Mutating a minibinder against a Methanospirillum DNA polymerase beta-like region

Target sequence: MNRDQEGFSSDEKVIFNVIYSYASQIQEKYGEKIKRVILFGSWARGEGNSGSDVDLLVITSKLPIKSKIDIIGTACSFFTKTNVYLSIKVFSEDEFEQERDFSFIKTVIMEGKQIA

Starting binder, 79 residues: DNNDDKDDEYIRFYLKYLEKQIKPIKRKSKGSKTIKFLIDLYDQLLQLIRESGGDDDEIIEAIKEMIKWFTEFIQALNQ

The predicted pose of the binder on its target:
Amino acid sequence: MNRDQEGFSSDEKVIFNVIYSYASQIQEKYGEKIKRVILFGSWARGEGNSGSDVDLLVITSKLPIKSKIDIIGTACSFFTKTNVYLSIKVFSEDEFEQERDFSFIKTVIMEGKQIA
Amino acid sequence: DNNDDKDDEYIRFYLKYLEKQIKPIKRKSKGSKTIKFLIDLYDQLLQLIRESGGDDDEIIEAIKEMIKWFTEFIQALNQ
Repeated sequence: MNRDQEGFSSDEKVIFNVIYSYASQIQEKYGEKIKRVILFGSWARGEGNSGSDVDLLVITSKLPIKSKIDIIGTACSFFTKTNVYLSIKVFSEDEFEQERDFSFIKTVIMEGKQIA
Repeated sequence: DNNDDKDDEYIRFYLKYLEKQIKPIKRKSKGSKTIKFLIDLYDQLLQLIRESGGDDDEIIEAIKEMIKWFTEFIQALNQ
């Protein structure tokens, strides 16, 4: 939490650059199979700080299990390069609809900000 | 086939090995962002595989992908 020490080229700017870079990378690899990327959690609520995980829900068409693992694992390269913890959840469109009434997806719908 | 059986044995052995390496880290390494990321990633990927309903070939490929990412992650951290 050091937004003020560096003249407000803020942790927010770094965080959102990382988020957009991650989204661009998985969209480049998987194309139209990536349906939405949604930021939720503290960063979506405007309560994020340098110690907060960055919570992303990636909504996809049907993908093999290994592709879901690849999407989640891609966060590793961003963590090692930037020290930003991208916490990735991957749902298919069908899973998202099936779980729409459950608390996790309700929270994402209420507070989420679509990145892509 | 016989290759499927060998892959299953290798993967189960490797998963047991990872569990043995990660379990004491969970107990000892509080507050480390890197260790938290590693443990969260491990737990999440195992849960995804367990809940997938995939056939044996799909599960084997998923575990190979998981191993690939853990290998790359650990290598990057050791630089």

The site on this polymerase beta-like region centres on a target helix running from I65 to T80. Its nonpolar residues, including I69, I72, C76 and F79, lie alongside the charged K66, K68 and D70, with Y85, the strand residues L86 and I88, and the S50 to D53 loop nearby. The binder meets it with helices 2 and 3. All structures and binding outcomes here are predictions, with no affinity measurements behind them. Each mutant is compared with the parent sequence, the best design so far.

According to the structural model, E61R with F73Y greatly decreases binding. The mutant cannot be placed reliably on the target. Both positions are in helix 3: R61 would bring positive charge near target K66, and Y73 adds a hydroxyl to a ring that rests on target C76, F79 and T80. Either could be responsible.

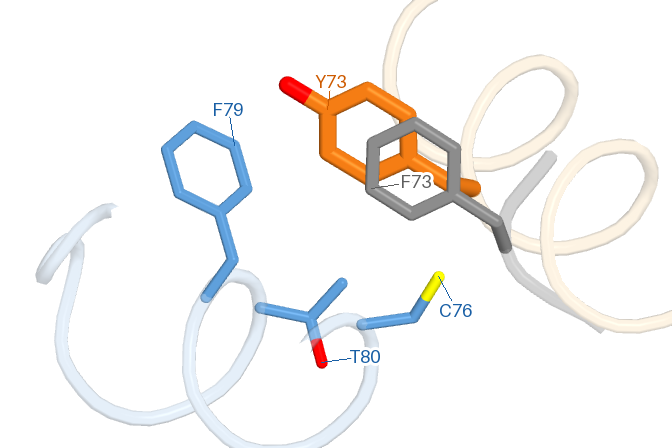
F73Y laid onto the parent's pose near target C76, F79 and T80, with the old side chain gray, the new one orange and target residues blue. Only one of the repeated predictions is pictured each time, with dashes for its possible hydrogen bonds; only those that persist from model to model count as bonds in the text.

All told, the F37G and D40I mutant is predicted to bind much more weakly. Its binding mode is uncertain. In helix 2, glycine removes the ring covering target A75, C76, F79 and Y85 and tends to destabilize helices, while isoleucine cannot make D40's hydrogen bond to target Y85.

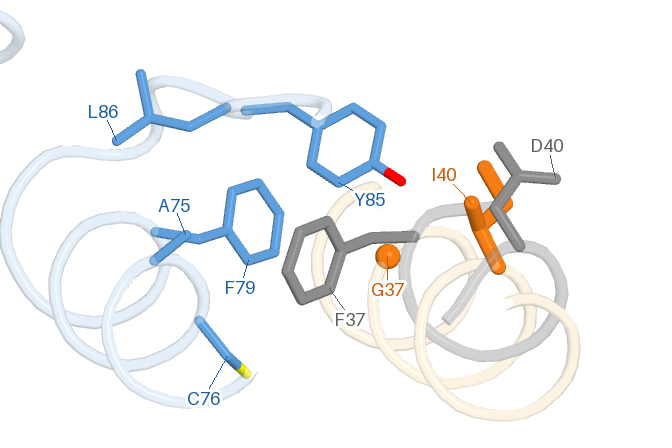
F37G and D40I with target A75, C76, F79, Y85 and L86.

For K36M with M66L, the predicted direction of binding is steeply downward. No dependable complex emerges. Uncharged methionine cannot keep K36's salt bridge to target D53, a plausible cost, while binder M66 only grazes target I69 in the parent.

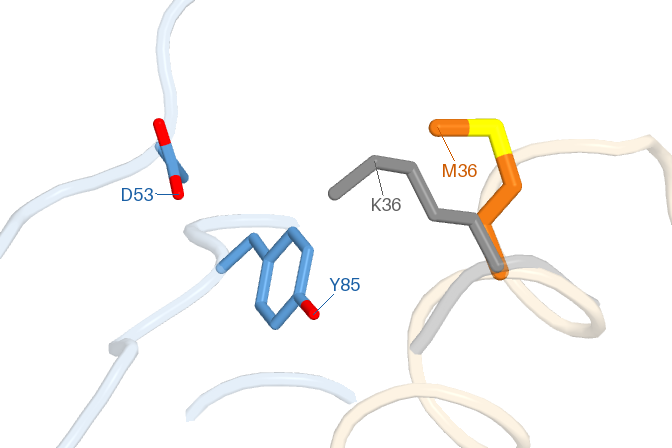
K36M with target D53 and Y85.

The K33Y and L45D mutant's computed affinity decreases sharply. Its placement is unresolved. Binder K33 lies against target F79 and hydrogen bonds to the backbone of N83, which a bulky ring may disturb. L45D would put a charge against target I69 and I72, where burying it is probably costly.

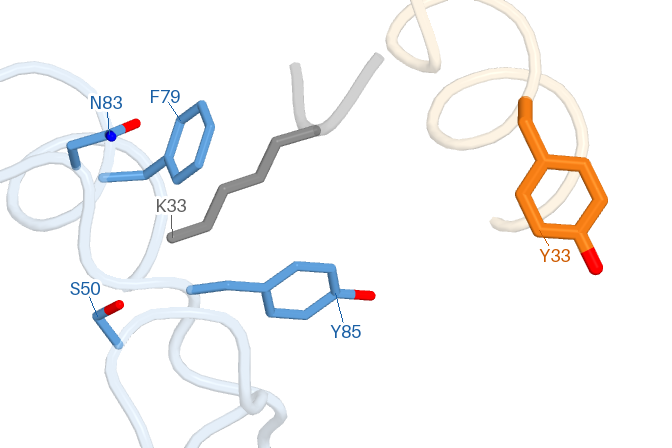
K33Y laid onto the parent's pose near target S50, F79, N83 and Y85.

If the binder takes on K36M and L45I, its engagement is expected to be severely impaired. M36 loses the salt bridge to target D53 and only skims Y85. I45 keeps target I69 but loses I72, and binder Q44 lets go of target I72 and I88. Even a leucine isomer may fit poorly here, although K36M also appears in an earlier weak mutant.

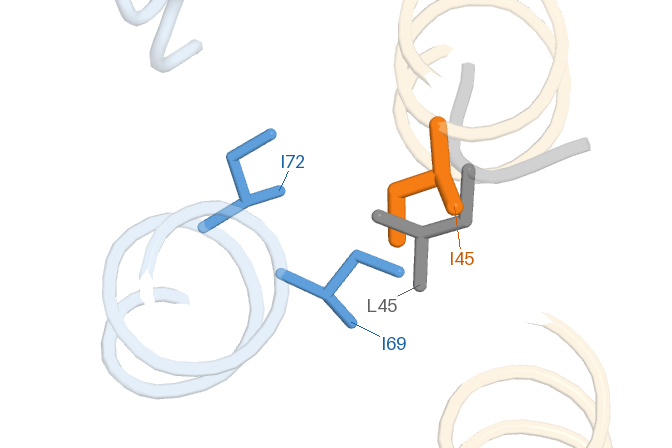
L45I with target I69 and I72.

According to the structural model, Q21L with I67V increases binding. Neither position, in helices 1 and 3 respectively, touches the target steadily before or after, so the contacts do not explain the gain. An effect on the binder's own fold is possible. Both mutations enter the parent sequence.

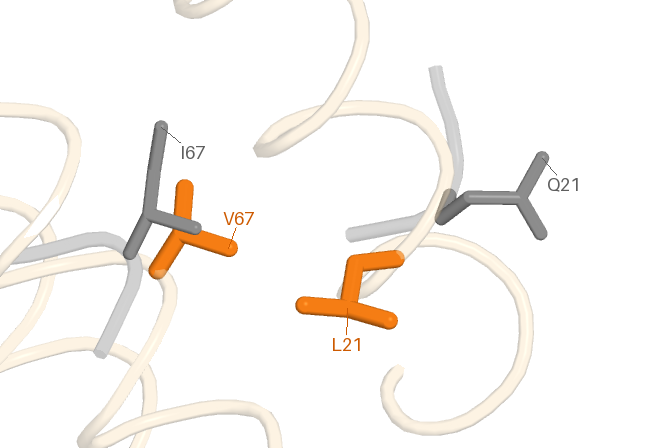
Q21L and I67V, with the old binder laid onto the new pose and no target residue close enough to draw.

All told, the F37M and E65D mutant is predicted to bind far more weakly. The model finds no trustworthy arrangement. Methionine gives up F37's flat ring. Binder E65 stretches along target K66, I69 and D70, and aspartate shortens that reach while retaining a charge that D70 would repel.

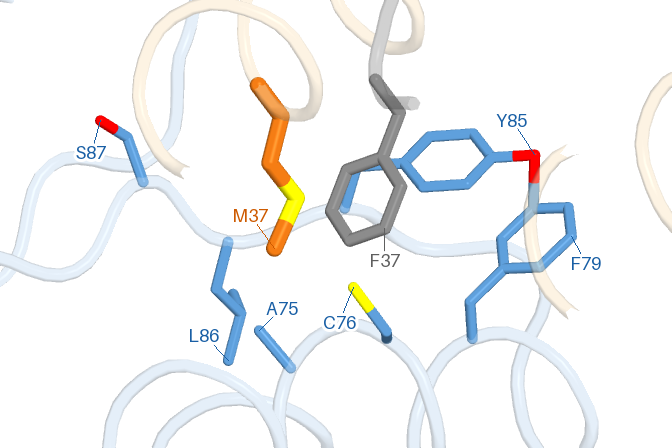
F37M with target A75, C76, F79, Y85, L86 and S87.

For F73W with L77A, modelled binding heads strongly downward. The larger W73 touches target G73 and C76 but leaves F79 and T80, and A77 gives up a faint contact with T80. Helix 2 also loses contacts with target A75, I72 and Y85, suggesting that the binder sits differently.

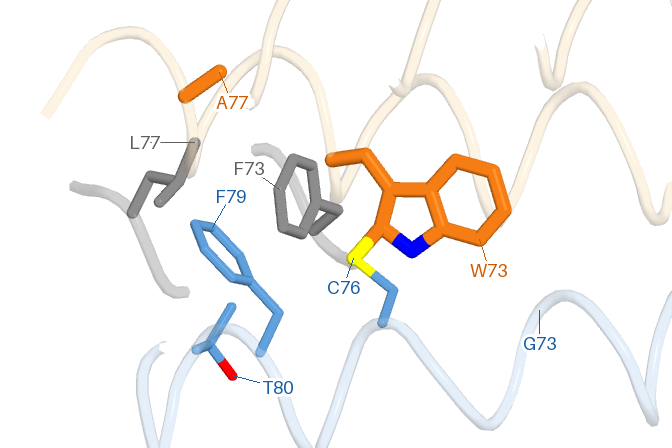
F73W and L77A with target G73, C76, F79 and T80.

The T34V and F37M mutant's predicted affinity falls substantially. V34 still rests on target F79, and M37 keeps C76, F79 and Y85, losing only A75. So small a change hardly explains the drop. Both F37M mutants fare badly, which hints that a flexible chain substitutes poorly for the ring.

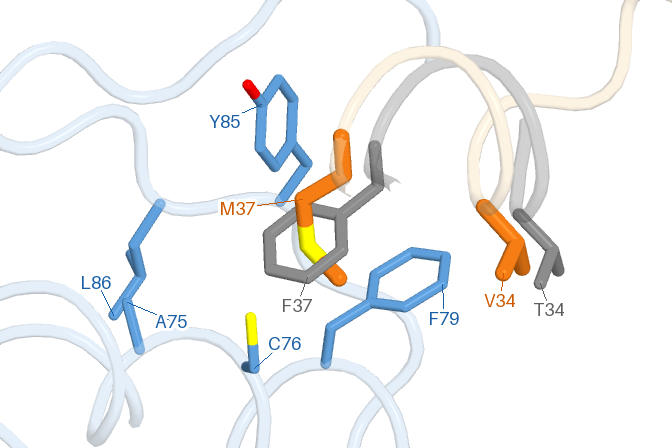
F37M and T34V with target A75, C76, F79, Y85 and L86.

If the binder takes on L41V and I63L, its engagement is expected to be enhanced. In helix 2, L41 only brushes target I72 and C76, whereas V41 settles against C76. Position 63 in helix 3 stays clear of the target. Binder K33 gains a hydrogen bond to the backbone of target G51 and contact with Y85, and T34 now hydrogen bonds to Y85. Meanwhile D40 loses its bond to target Y85, and F37 leaves A75 and F79. The smaller valine may let helix 2 reseat, but its effect is not isolated. Both mutations join the parent sequence.

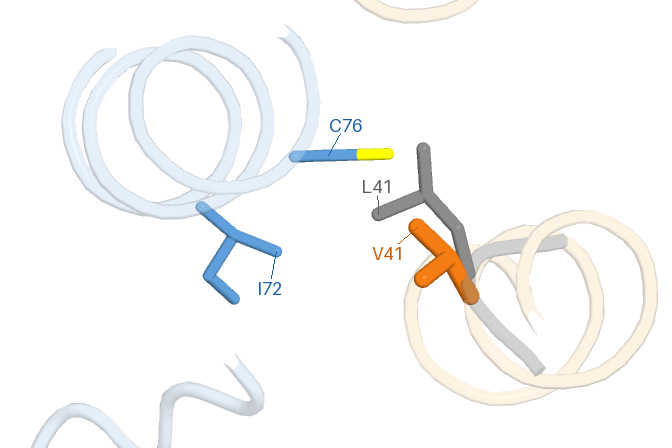
L41V with target I72 and C76.

According to the structural model, E65D with M66V greatly decreases binding. The complex is poorly defined. As before, aspartate may fall short of E65's contacts with target K66 and I69. Position 66 has little contact to lose, but both new residues are weaker helix formers and could unsettle helix 3.

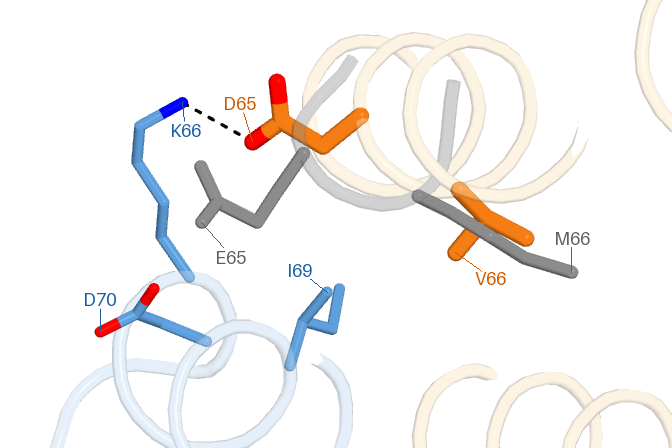
E65D and M66V with target K66, I69 and D70.

All told, the Q44H and L77I mutant is predicted to bind about as well as the parent. H44 trades a hydrogen bond to the backbone of target I88 for glancing contacts with I72, I88 and K89, while I77 firms up a weak contact with target F79. These may offset each other, or both may matter little. The parent sequence stays.

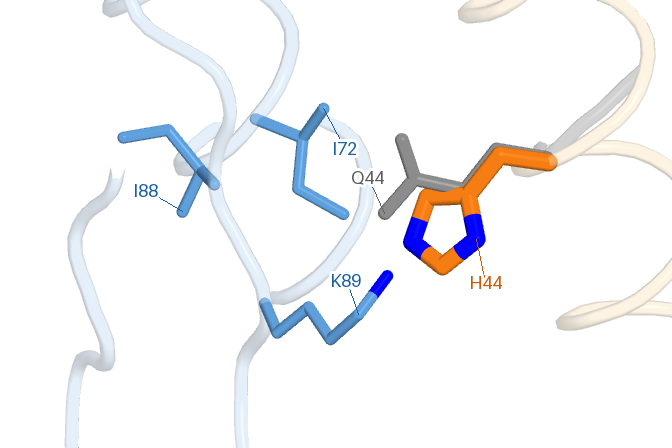
Q44H with target I72, I88 and K89.

For F37H with A62N, the predicted direction is downward. The more polar H37 keeps target Y85 and gains F79 but leaves C76 and L86. N62 keeps A62's contact with target I65, adds I69 and hydrogen bonds to the backbone of K66. Those additions may not repay the lost nonpolar packing.

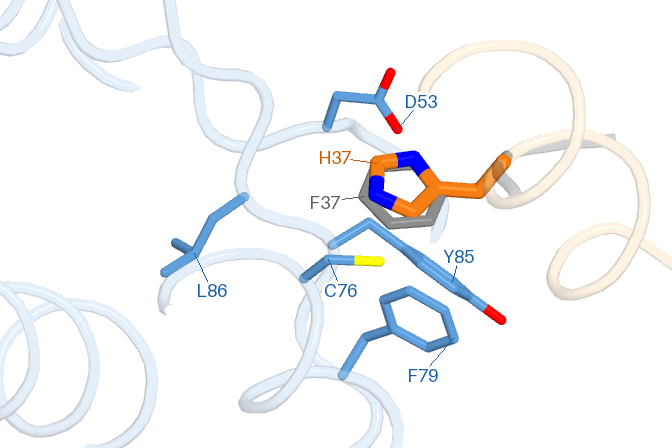
F37H with target D53, C76, F79, Y85 and L86.

The N2D and T34A mutant's computed affinity decreases steeply. Position 2 in helix 1 has no steady target contact. A34 keeps target F79 and hydrogen bonds to Y85 through its backbone, but lacks threonine's packing against that ring. Binder L38 also leaves target F79. A looser fit here is plausible, though it only partly explains so large a fall.

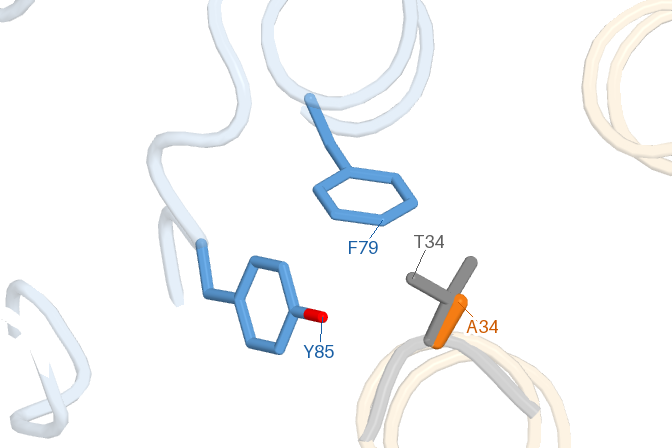
T34A with target F79 and Y85.

If the binder takes on A62Y and A76R, its engagement is expected to be badly impaired. No convincing bound structure results. These helix 3 alanines sit against target I65 and T80 respectively, and much larger side chains could hold the helices apart.

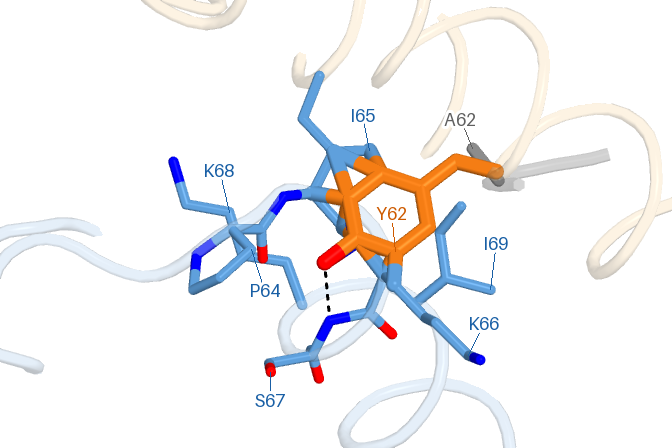
A62Y with target P64 through I69.

According to the structural model, E61I with A62V sharply decreases binding. The binder's position is again uncertain. Isoleucine removes the salt bridge that E61 makes with target K66 in the current parent, and valine may crowd target I65. Adjacent beta-branched residues could also strain helix 3.

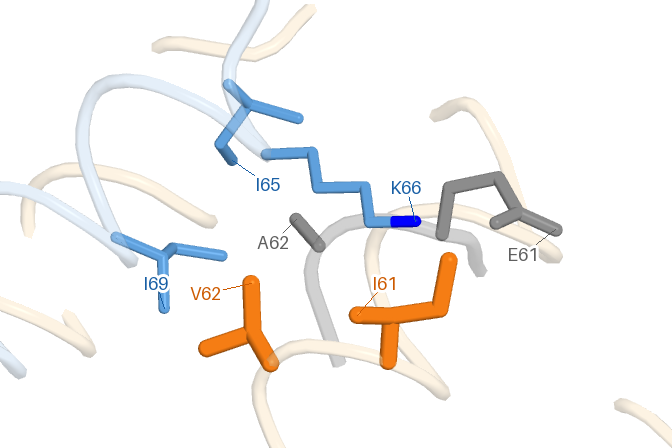
A62V and E61I with target I65, K66 and I69.

All told, the F37V and Q44I mutant is predicted to bind more weakly. V37, like histidine, touches target F79 and Y85 but misses C76 and L86. I44 cannot hydrogen bond to target I88, and binder K33 and T34 lose their bonds to target G51 and Y85. Since Q44H gives up the same I88 bond in a neutral mutant, position 37 seems the likelier cause.

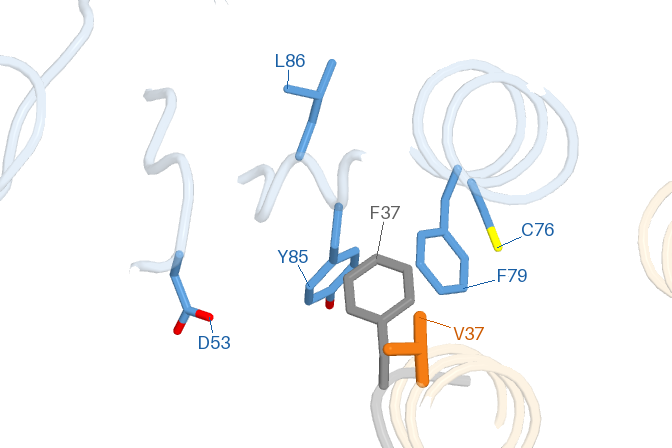
F37V with target D53, C76, F79, Y85 and L86.

For T34M with A76Q, modelled binding moves downward. M34 keeps target F79 and reaches T80 but abandons Y85, and binder F37 slips off target L86. Q76 adds a hydrogen bond to target T80, which apparently does not compensate.

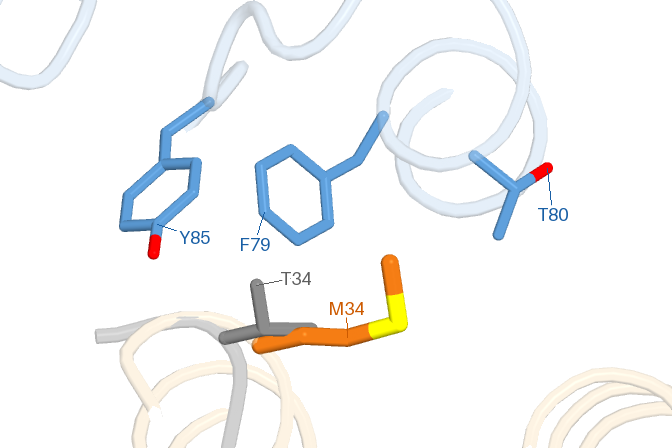
T34M with target F79, T80 and Y85.

The A62W and M66L mutant's predicted affinity drops heavily. The model cannot settle on a complex. Tryptophan probably overfills the space beside target I65, although M66L, near target I69, occurs in an earlier weak mutant and may contribute.

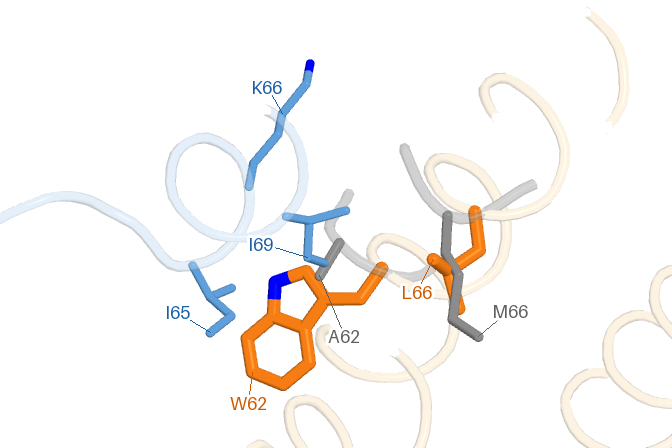
A62W and M66L with target I65, K66 and I69.

The best design overall carries Q21L, L41V, I63L and I67V. It is predicted to bind far better than the start, with a confidently modelled interface, though only V41 among the new residues touches the target.

Final binder: DNNDDKDDEYIRFYLKYLEKLIKPIKRKSKGSKTIKFLIDVYDQLLQLIRESGGDDDEIIEALKEMVKWFTEFIQALNQ

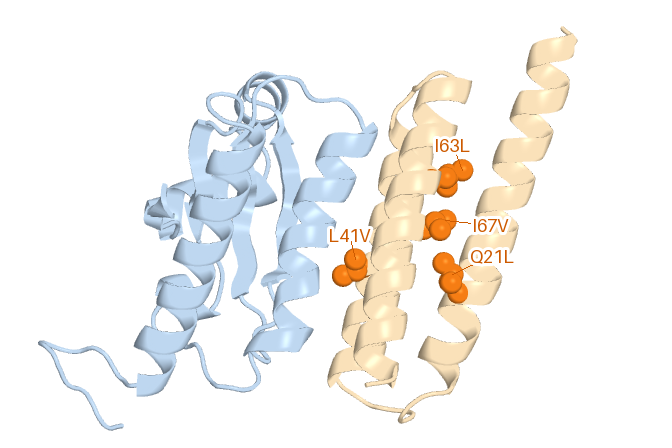
The final complex, with the target pale blue, the binder pale orange and side chains that differ from the start as orange spheres.

The predictions favor a largely nonpolar binder face along the target helix. It has phenylalanine at 37 against target C76, Y85 and L86, phenylalanine at 73 against C76 and F79, W69 over G73 and T74, L45 on I69 and I72, and a compact V41 beside C76. Small alanines at binder 62 and 76 suit the close approach to target I65 and T80.

Around that face, the favored design has T34 hydrogen bonding to target Y85, K33 reaching the backbone of G51, and glutamates at 61 and 65 beside target K66. Positions 44 and 77 appear to allow some variation. The predictions argue against replacing F37 or F73, enlarging the alanines, shortening E65 or putting a charge at 45. Because every mutant carries a pair of mutations, these single-position preferences remain inferences.